# Mutating an antibody Fv against glutaredoxin

The target was glutaredoxin from the Terrabacteria group.

Target sequence: MDNLKLYVSTVCPFCKKVERFIKKNNIEGIEITNIDFNSDARDVLVEKGGKKQVPALDLGNKIMYESDDIIDFLGNRE

Starting Fv, numbered sequentially along each chain: VH: QVQLVQSGAEVKKPGASVKVSCKASGYDFLVYAIHWVRQAPGQGLEWMGRILPINDNKKYAPRLQDRVTMTRDTSTSTVYMELSSLRSEDTAVYYCARKFSSSGGESAVWGQGTTVTVSS VL: DVVMTQSPLSLPVTLGQPASISCKSSQSVVDDFGITSLNWFQQRPGQSPRRLIYKASTRDSGVPDRFSGSGSGTDFTLKISRVEAEDVGVYYCMQLGLIPLTFGQGTRLEIK

This is the structural model for those sequences.
């Protein structure tokens, strides 16, 4: 199974919320990419999800944008 | 455009169950949680719970957890809220809503509401 | 449960004048991850609720700039700088930092 990608930016309180959840719960398999420093990743996010909104979880064929939904998903992976 | 369209009004007797549908369109149904909120006549809003369609993960308000069931049908982009053992105090307008999150972006979207009347 | 207390519960306002609504929580609405999770909703007569403000102070898309939110910790305020006729309705604060999500009682704004 490929790693999931979490798109973040530098000044992003909701990104910090997701990152803290990942750390606190020892969630593995998440590649965190800061779109402020990676324009290719930013372009992929916009192309797949239709908007430059962070945090965003790249599920492979879909983008999940809402931080609470991302946390819910990551906390209940099967 | 993003829409949530709910099923029609219901009249029920005490002790029965009601199942309200909420059909989503105009967005990716799987990746946004749907919340249910109700409003008794002349009263404020009460959160009932939420469901995340992609993984069927649910959270219910503790007061209702023994009586509420939320399900989804991914093929029709529809969520359902079922409330059992109905009482007169369950008389309310029931809303589904997308996006209580604080991540920004698009405005929250609410269904039009479904009136459920419980009377003997 | 986090109790959300709004005041006033009834708010008659003259057109063009400011309005201010208080919302106090029984405990901090900062969630486990440090975010102030406090939203404001407007419900116009006969309509579904509409989110106005999220994260205590951020306006939703399409919300007029005469609406502003402020506050932190347990004390929050919604302000309308100049009330218009379309602002009539009930305003709710809601916390989403702790389960169950809870609303204030609502503040009915009316034009006097």
């Amino acid at each position: 199974m490929d790693n999931l990608k979490l798109y973040v930016s530098t000044v992003c309180p909701f990104c910090k919320k997701v990152e803290r959840f990942i750390k606190k719960n020892n969630i593995e398999g998440i590649e965190i990419t800061n779109i402020d420093f990676n324009s290719d990743a930013r372009d992929v996010l916009v192309e797949k999800g239709g908007k430059k909104q962070v945090p965003a979880l790249d599920l492979g064929n879909k983008i999940m944008y809402e931080s609470d939904d991302i946390i819910d998903f990551l906390g209940n992976r099967e | 455009q993003v829409q949530l369209v709910q099923s029609g009004a219901e009249v029920k007797k005490p002790g029965a169950s009601v199942k309200v549908s909420c059909k989503a369109s105009g967005y990716d149904f799987l990746v946004y949680a749907i919340h249910w909120v109700r409003q008794a006549p002349g009263q404020g809003l009460e959160w009932m719970g939420r469901i995340l369609p992609i993984n069927d993960n649910k959270k219910y308000a503790p007061r209702l957890q023994d009586r509420v069931t939320m399900t989804r049908d991914t093929s029709t982009s529809t969520v359902y809220m079922e409330l059992s053992s109905l009482r007169s105090e369950d008389t309310a307008v029931y809303y589904c809503a997308r996006k209580f999150s604080s991540s920004g972006g698009e405005s929250a979207v609410w269904g039009q509401g479904t009136t459920v009347t419980v009377s003997s | 449960d986090v109790v959300m207390t709004q005041s006033p519960l009834s708010l008659p306002v003259t057109l063009g004048q400011p309005a201010s609504i208080s919302c106090k929580s029984s405990q901090s609405v900062v969630d486990d991850f440090g975010i102030t999770s406090l939203n404001w909703f407007q419900q116009r007569p006969g309509q579904s609720p509409r989110r106005l403000i999220y994260k205590a102070s951020t306006r939703d898309s399409g919300v007029p700039d005469r609406f502003s939110g402020s506050g932190s910790g347990t004390d929050f305020t919604l302000k309308i700088s100049r009330v218009e006729a379309e602002d009539v309705g009930v305003y709710y604060c809601m916390q989403l930092g702790l389960i169950p999500l809870t609303f204030g009682q609502g503040t009915r704004l009316e034009i006097k």

Every structure and binding effect described here was predicted by computation, not measured.

## Trial 1: VH Leu30Glu, Leu52Lys and Ser102Met

The starting Fv was the first template. VH Leu30 rested against target Lys62, VH Leu52 against target Met64, Asp69, Asp72 and Phe73, and VH Ser102 against target Phe14.

In the prediction, these mutations seemed highly unfavorable to binding. No reliable pose emerged. A lysine may have been costly to bury against target Met64 and Phe73, despite the nearby aspartates.

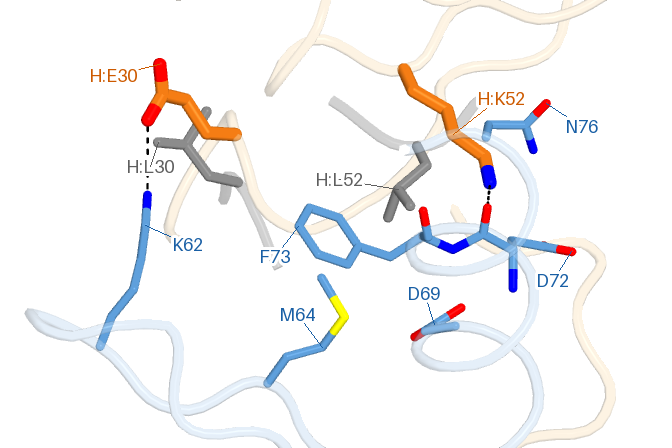
VH Leu52Lys and Leu30Glu (old side chains gray, new orange) with target Lys62, Met64, Asp69, Asp72 and Phe73 (blue). Only one of the repeated predictions is pictured each time, with dashes for its possible hydrogen bonds; the discussion ignores those that don't recur across predictions.

## Trial 2: VH Ser103Phe and VL Leu96Phe

VH Ser103 grazed target Phe14, Gln53 to Pro55 and Tyr65 to Ser67. VL Leu96 just reached target Asp68.

With both phenylalanines swapped in, the Fv ended up a much weaker predicted binder. Its placement was uncertain, perhaps because the serine's surroundings left no room for a ring.

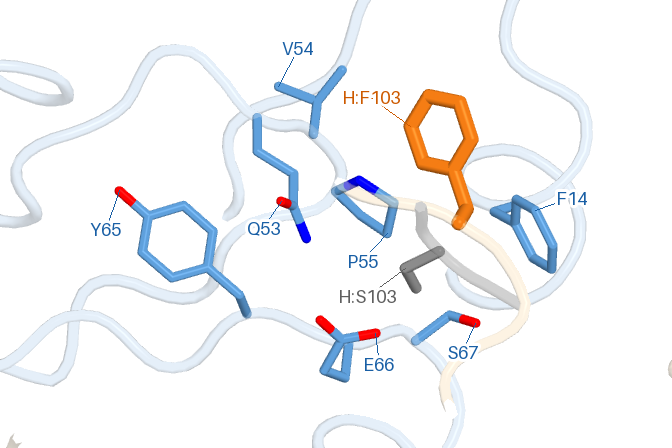
VH Ser103Phe with target Phe14, Gln53, Tyr65 and Glu66.

## Trial 3: VH Ala33Tyr, VH Ile54Arg and VL Gly34Tyr

The VH Ala33 backbone hydrogen-bonded to target Asp69, and VH Ile54 leaned on target Phe73. VL Gly34 made no lasting contact.

Computed binding after these mutations was far weaker, with no dependable pose. Added bulk could have disturbed the backbone bond, or arginine could have spoiled a nonpolar contact.

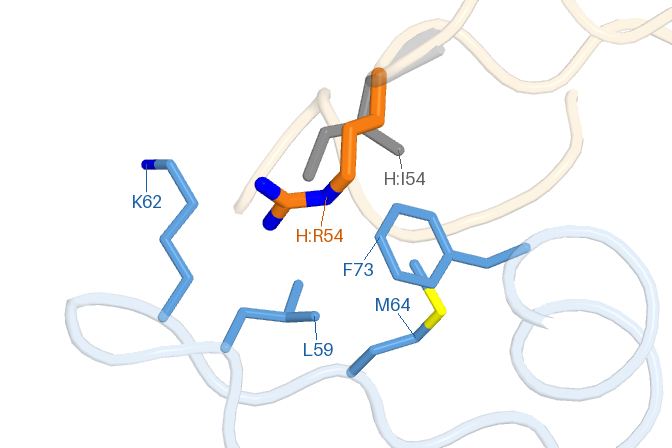
VH Ile54Arg, overlaid on the template's pose, with target Leu59, Lys62, Met64 and Phe73.

## Trial 4: VH Leu52Ala and VL Ser37Glu

VH Leu52 covered the patch around target Met64 and Phe73, while VL Ser37 had no regular target partner.

For binding the target, the pair was predicted to make the Fv far inferior to the template. The complex was poorly defined. Alanine may have been too short to fill the leucine's space, though the new VL charge could also have mattered.

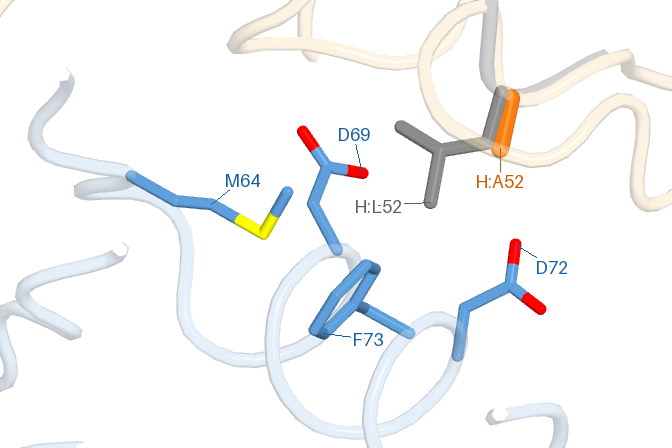
VH Leu52Ala, overlaid on the template's pose, with target Met64, Asp69, Asp72 and Phe73.

## Trial 5: VH Leu52His and Gly104Ser

The same leucine on target Met64 and Phe73 was replaced along with VH Gly104, which brushed target Gln53.

The pair was flagged for a possible large loss of predicted affinity. New contacts could not be assigned. Histidine's flat, polar ring may have been a poor substitute for an aliphatic side chain.

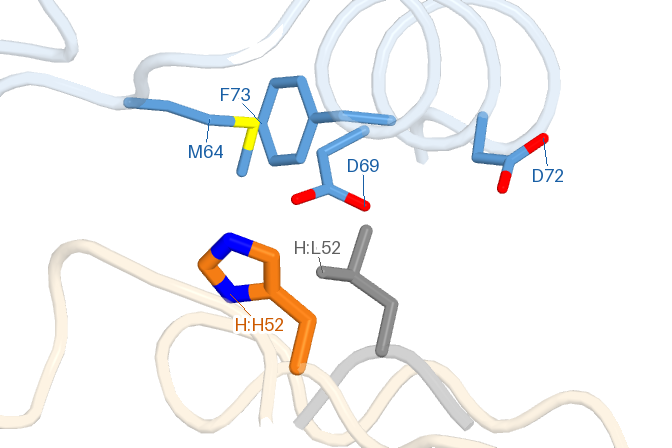
VH Leu52His with target Met64, Asp69, Asp72 and Phe73.

## Trial 6: VH Val31Trp, Ser101Glu and Ser103Phe

VH Val31 lay against target Lys62 and Met64. VH Ser101 hydrogen-bonded to target Glu66, one of the residues that VH Ser103 skimmed.

For modelled binding, the combination was very harmful, and the pose was unresolved. Glutamate may have repelled target Glu66, and either ring could have caused crowding.

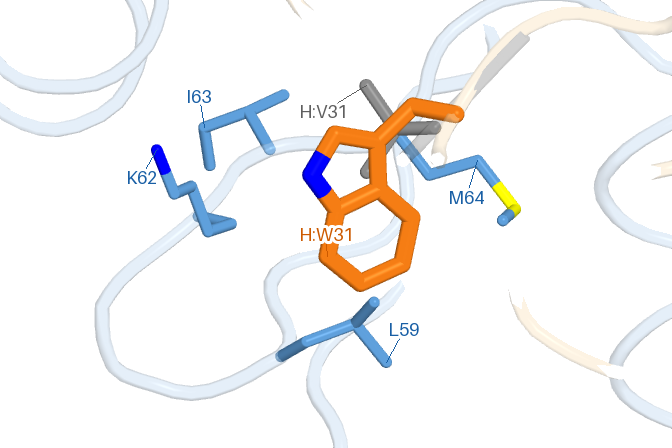
VH Val31Trp with target Leu59, Lys62, Ile63 and Met64.

## Trial 7: VH Leu52Phe and Asn55Ser

VH Leu52 sat on the target's Met64 and Phe73 patch, and VH Asn55 lightly touched target Asp72, Phe73 and Asn76.

Placed in the template, these mutations appeared strongly unfavorable to predicted binding. No trustworthy pose resulted. Since phenylalanine is also nonpolar, shape may have mattered at VH 52, although the serine's effect was not separated.

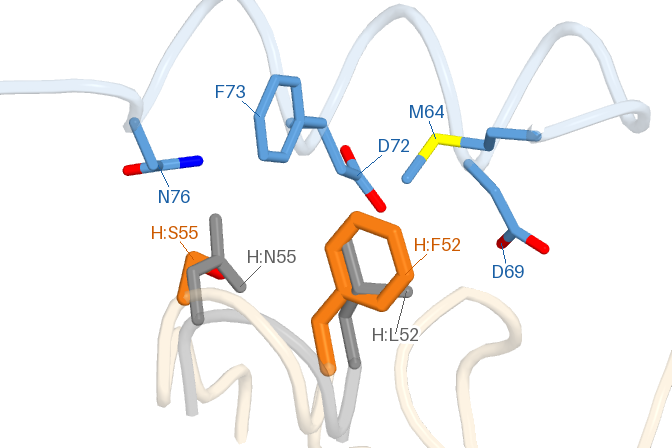
VH Leu52Phe and Asn55Ser with target Met64, Asp72, Phe73 and Asn76.

## Trial 8: VH Val31Ala and Tyr32Phe

VH Val31 contacted target Lys62 and Met64. VH Tyr32 hydrogen-bonded to target Lys51 and lay against target Glu66.

Swapping in both left a much weaker binder in the model, with no settled orientation. Losing the tyrosine hydroxyl, the valine's packing or both was a plausible cause.

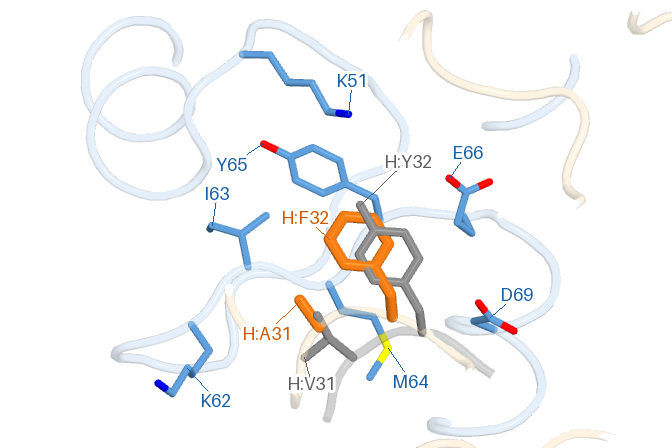
VH Tyr32Phe and Val31Ala with target Lys51, Lys62, Met64 and Glu66.

## Trial 9: VH Ser102Trp and Gly105Leu

VH Ser102 met target Phe14, and VH Gly105 grazed target Gln53.

Binding after these mutations was predicted to be far weaker. The Fv could not be placed reliably. CDR-H3 may have needed small, flexible residues to fit here.

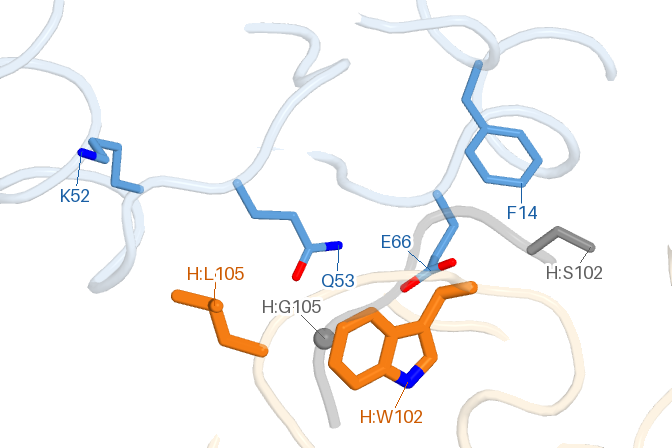
VH Ser102Trp and Gly105Leu with target Phe14, Lys52, Gln53 and Glu66.

## Trial 10: VH Asn57Leu, VH Lys99Arg and VL Phe33Tyr

VH Asn57 contacted target Asp72 and Asn76, hydrogen-bonding to the former. VH Lys99 formed a salt bridge with target Glu66, and VL Phe33 lay along target Lys17 and Arg20.

In terms of predicted binding, these mutations made the Fv superior to the template, and all three were carried forward.

VH Leu57 kept the packing without the hydrogen bond, and VH Arg99 kept the salt bridge. VL Tyr33 added contact with target Phe21 and a backbone hydrogen bond with target Arg20, while VH Leu52 lost its packing against target Asp72. The broader VL contact may have helped, but no mutation was tested alone.

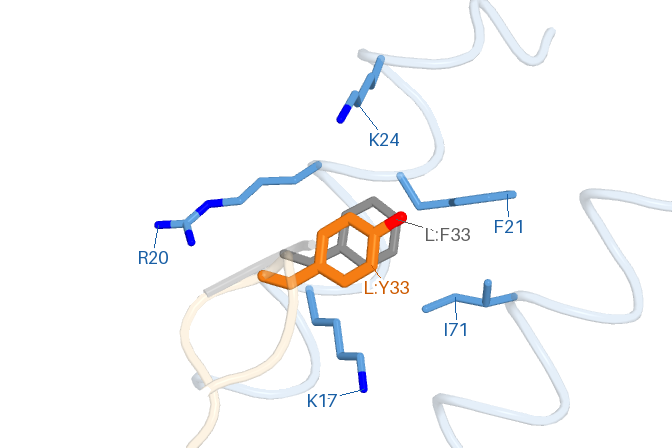
VL Phe33Tyr with target Lys17, Arg20, Phe21 and Lys24.

## Trial 11: VH Lys59Tyr and VL Leu98Pro

In the new template, VH Lys59 formed a salt bridge with target Asp72. VL Leu98 had no persistent target contact.

The prediction flagged a possible affinity gain, and both mutations joined the template.

VH Tyr59 only brushed target Asp72 and Asn76, and VL Pro98 still lacked a stable partner. With a salt bridge lost, the contacts did not explain the gain.

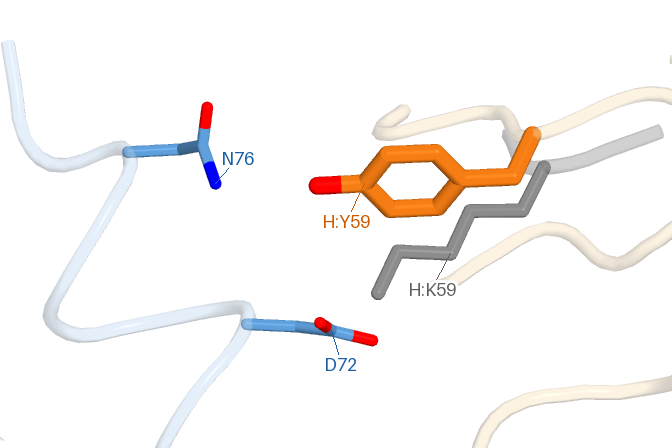
VH Lys59Tyr with target Asp72 and Asn76.

## Trial 12: VH Val31Thr and VL Ile99Ser

VH Val31 rested on target Lys62 and Met64, whereas VL Ile99 did not consistently reach the target.

For computed binding, the pair was beneficial, and this variant became the template.

VH Thr31 kept both contacts, and VL Ser99 formed no lasting ones. Elsewhere, VH Tyr59 gained a hydrogen bond to target Asn76, and VH Ser102 recovered its original packing against target Phe14. Unlike alanine or tryptophan, threonine preserves valine's branched shape, which may explain why it fitted. The gain could have come indirectly from either mutation.

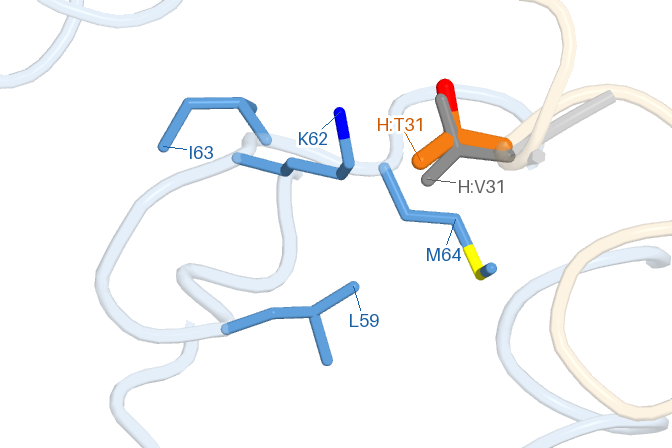
VH Val31Thr with target Leu59, Lys62, Ile63 and Met64.

## Trial 13: VH Ser103Gly and Gly104Asp

VH Ser103 skimmed target Phe14 and Tyr65 to Ser67, and VH Gly104 just reached target Gln53.

These mutations seemed inconsequential for predicted binding, so the template was unchanged. VH Gly103 grazed only target Phe14, and VH Asp104 still grazed target Gln53. Such marginal contacts probably contributed little.

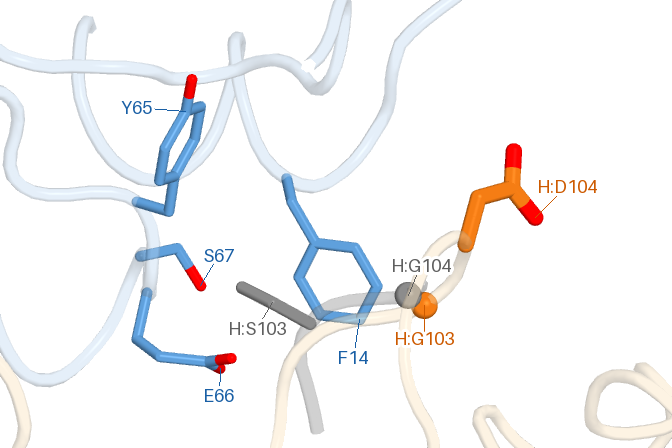
VH Ser103Gly and Gly104Asp with target Phe14, Tyr65, Glu66 and Ser67.

## Trial 14: VH Leu52Phe and VL Leu101Phe

VH Leu52 now contacted target Met64, Asp69 and Phe73. VL Leu101 had no stable target partner.

With both rings swapped in, the Fv ended up a far weaker predicted binder. Its pose was indeterminate. As in trial 7, phenylalanine may have been too bulky at VH 52.

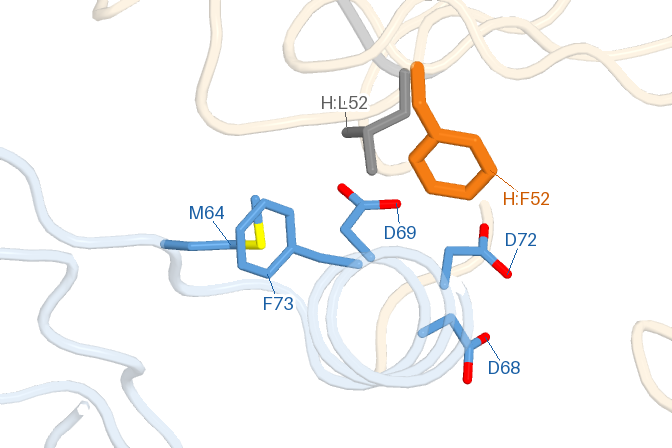
VH Leu52Phe, overlaid on the template's pose, with target Met64, Asp69 and Phe73.

## Trial 15: VH Leu52Phe, VH Ser101Leu and VL Pro100Ser

VH Leu52 occupied the same patch, VH Ser101 hydrogen-bonded to target Glu66, and VL Pro100 made no sustained contact.

Modelled binding afterward was much weaker, and no credible complex formed. Besides the suspected misfit at VH 52, a leucine side chain could not supply the serine's hydrogen bond.

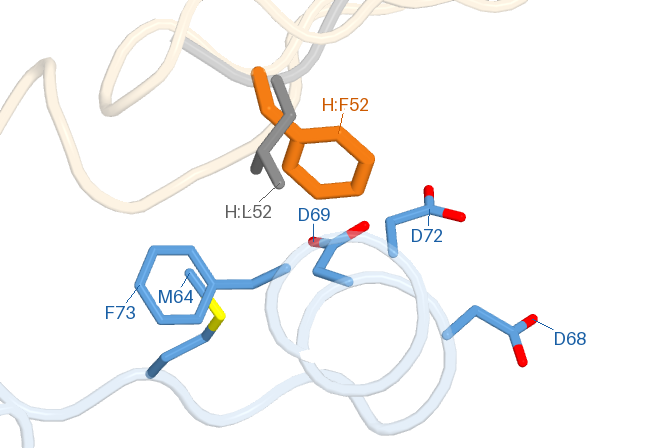
VH Leu52Phe, superimposed on the template's pose, with target Met64, Asp68, Asp69, Asp72 and Phe73.

## Trial 16: VH Leu30Tyr and Arg99Gly

VH Leu30 leaned on target Lys62. In this template, VH Arg99 touched target Glu66 only lightly.

The pair made the Fv far inferior to the template in expected binding, leaving no reliable contacts to inspect. Glycine may have loosened CDR-H3 or removed a helpful charge, but the tyrosine could not be ruled out.

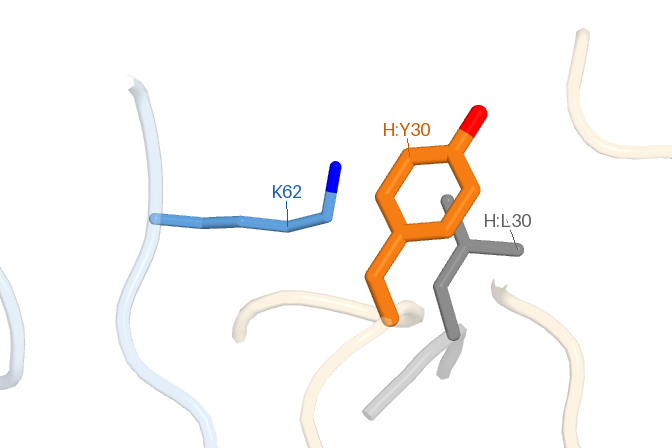
VH Leu30Tyr with target Lys62.

## Trial 17: VH Gly105Asn and VL Ile35His

VH Gly105 brushed target Gln53, and VL Ile35 nestled against target Pro13, Phe14 and Lys17.

The prediction flagged a possible large affinity loss, and the template was retained.

VL His35 kept those contacts and hydrogen-bonded to the target Pro13 backbone. VH Asn105 had no lasting contact, while VH Asn55 gained packing against target Phe73. These contacts did not explain the loss. Burying a polar ring or replacing a loop glycine might have been responsible.

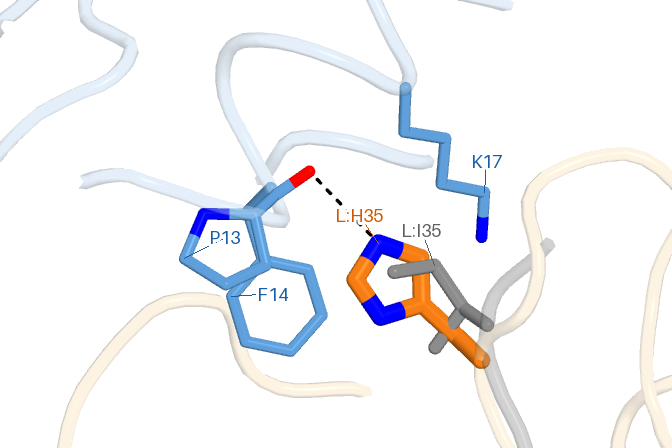
VL Ile35His with target Pro13, Phe14 and Lys17.

## The final design and the target's preferences

The best design came from trial 12 and was predicted to bind far better than the start, with moderate confidence in its interface. It carried VH Val31Thr, Asn57Leu, Lys59Tyr and Lys99Arg, plus VL Phe33Tyr, Leu98Pro and Ile99Ser.

Final sequence: VH: QVQLVQSGAEVKKPGASVKVSCKASGYDFLTYAIHWVRQAPGQGLEWMGRILPINDLKYYAPRLQDRVTMTRDTSTSTVYMELSSLRSEDTAVYYCARRFSSSGGESAVWGQGTTVTVSS VL: DVVMTQSPLSLPVTLGQPASISCKSSQSVVDDYGITSLNWFQQRPGQSPRRLIYKASTRDSGVPDRFSGSGSGTDFTLKISRVEAEDVGVYYCMQLGPSPLTFGQGTRLEIK

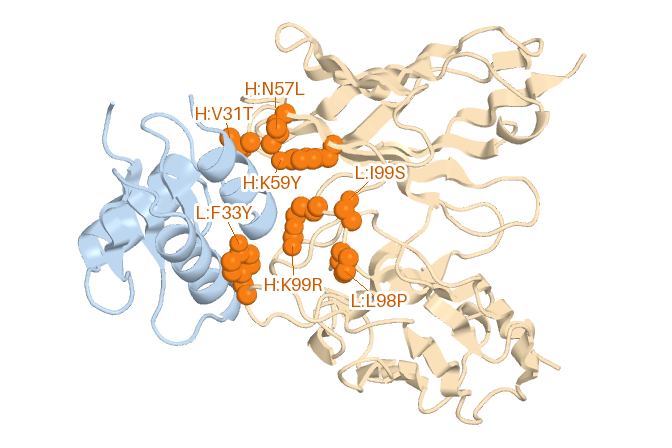
The final complex, with the target pale blue, the binder pale orange and mutated side chains as orange spheres.

Because mutations always came in groups, preferences at single positions were inferred. The predictions favored aliphatic side chains on the target's nonpolar patches: VH Leu52 and Ile54 around target Met64 and Phe73, and VL Ile35 on target Pro13 and Phe14. They also favored a compact, branched residue at VH 31, leucine at VH 57 and tyrosine at VH 59 beside target Asn76, and tyrosine at VL 33 against target Arg20 and Phe21.

Polar partners completed the modelled interface. VH Asp28, VH Glu106 and VL Asp31 paired with target Lys62, Lys51 and Lys17, respectively, and VH Arg50 with target Asp72. Hydrogen bonds joined VH Tyr32 to target Lys51, the VH Ala33 backbone to target Asp69, and VH Ser101 to target Glu66.

The predictions disfavored combinations that replaced VH Leu30, VH Leu52 or VL Ile35, removed the hydroxyl at VH 32 or 101, or put larger side chains at VH 102, 103 or 105.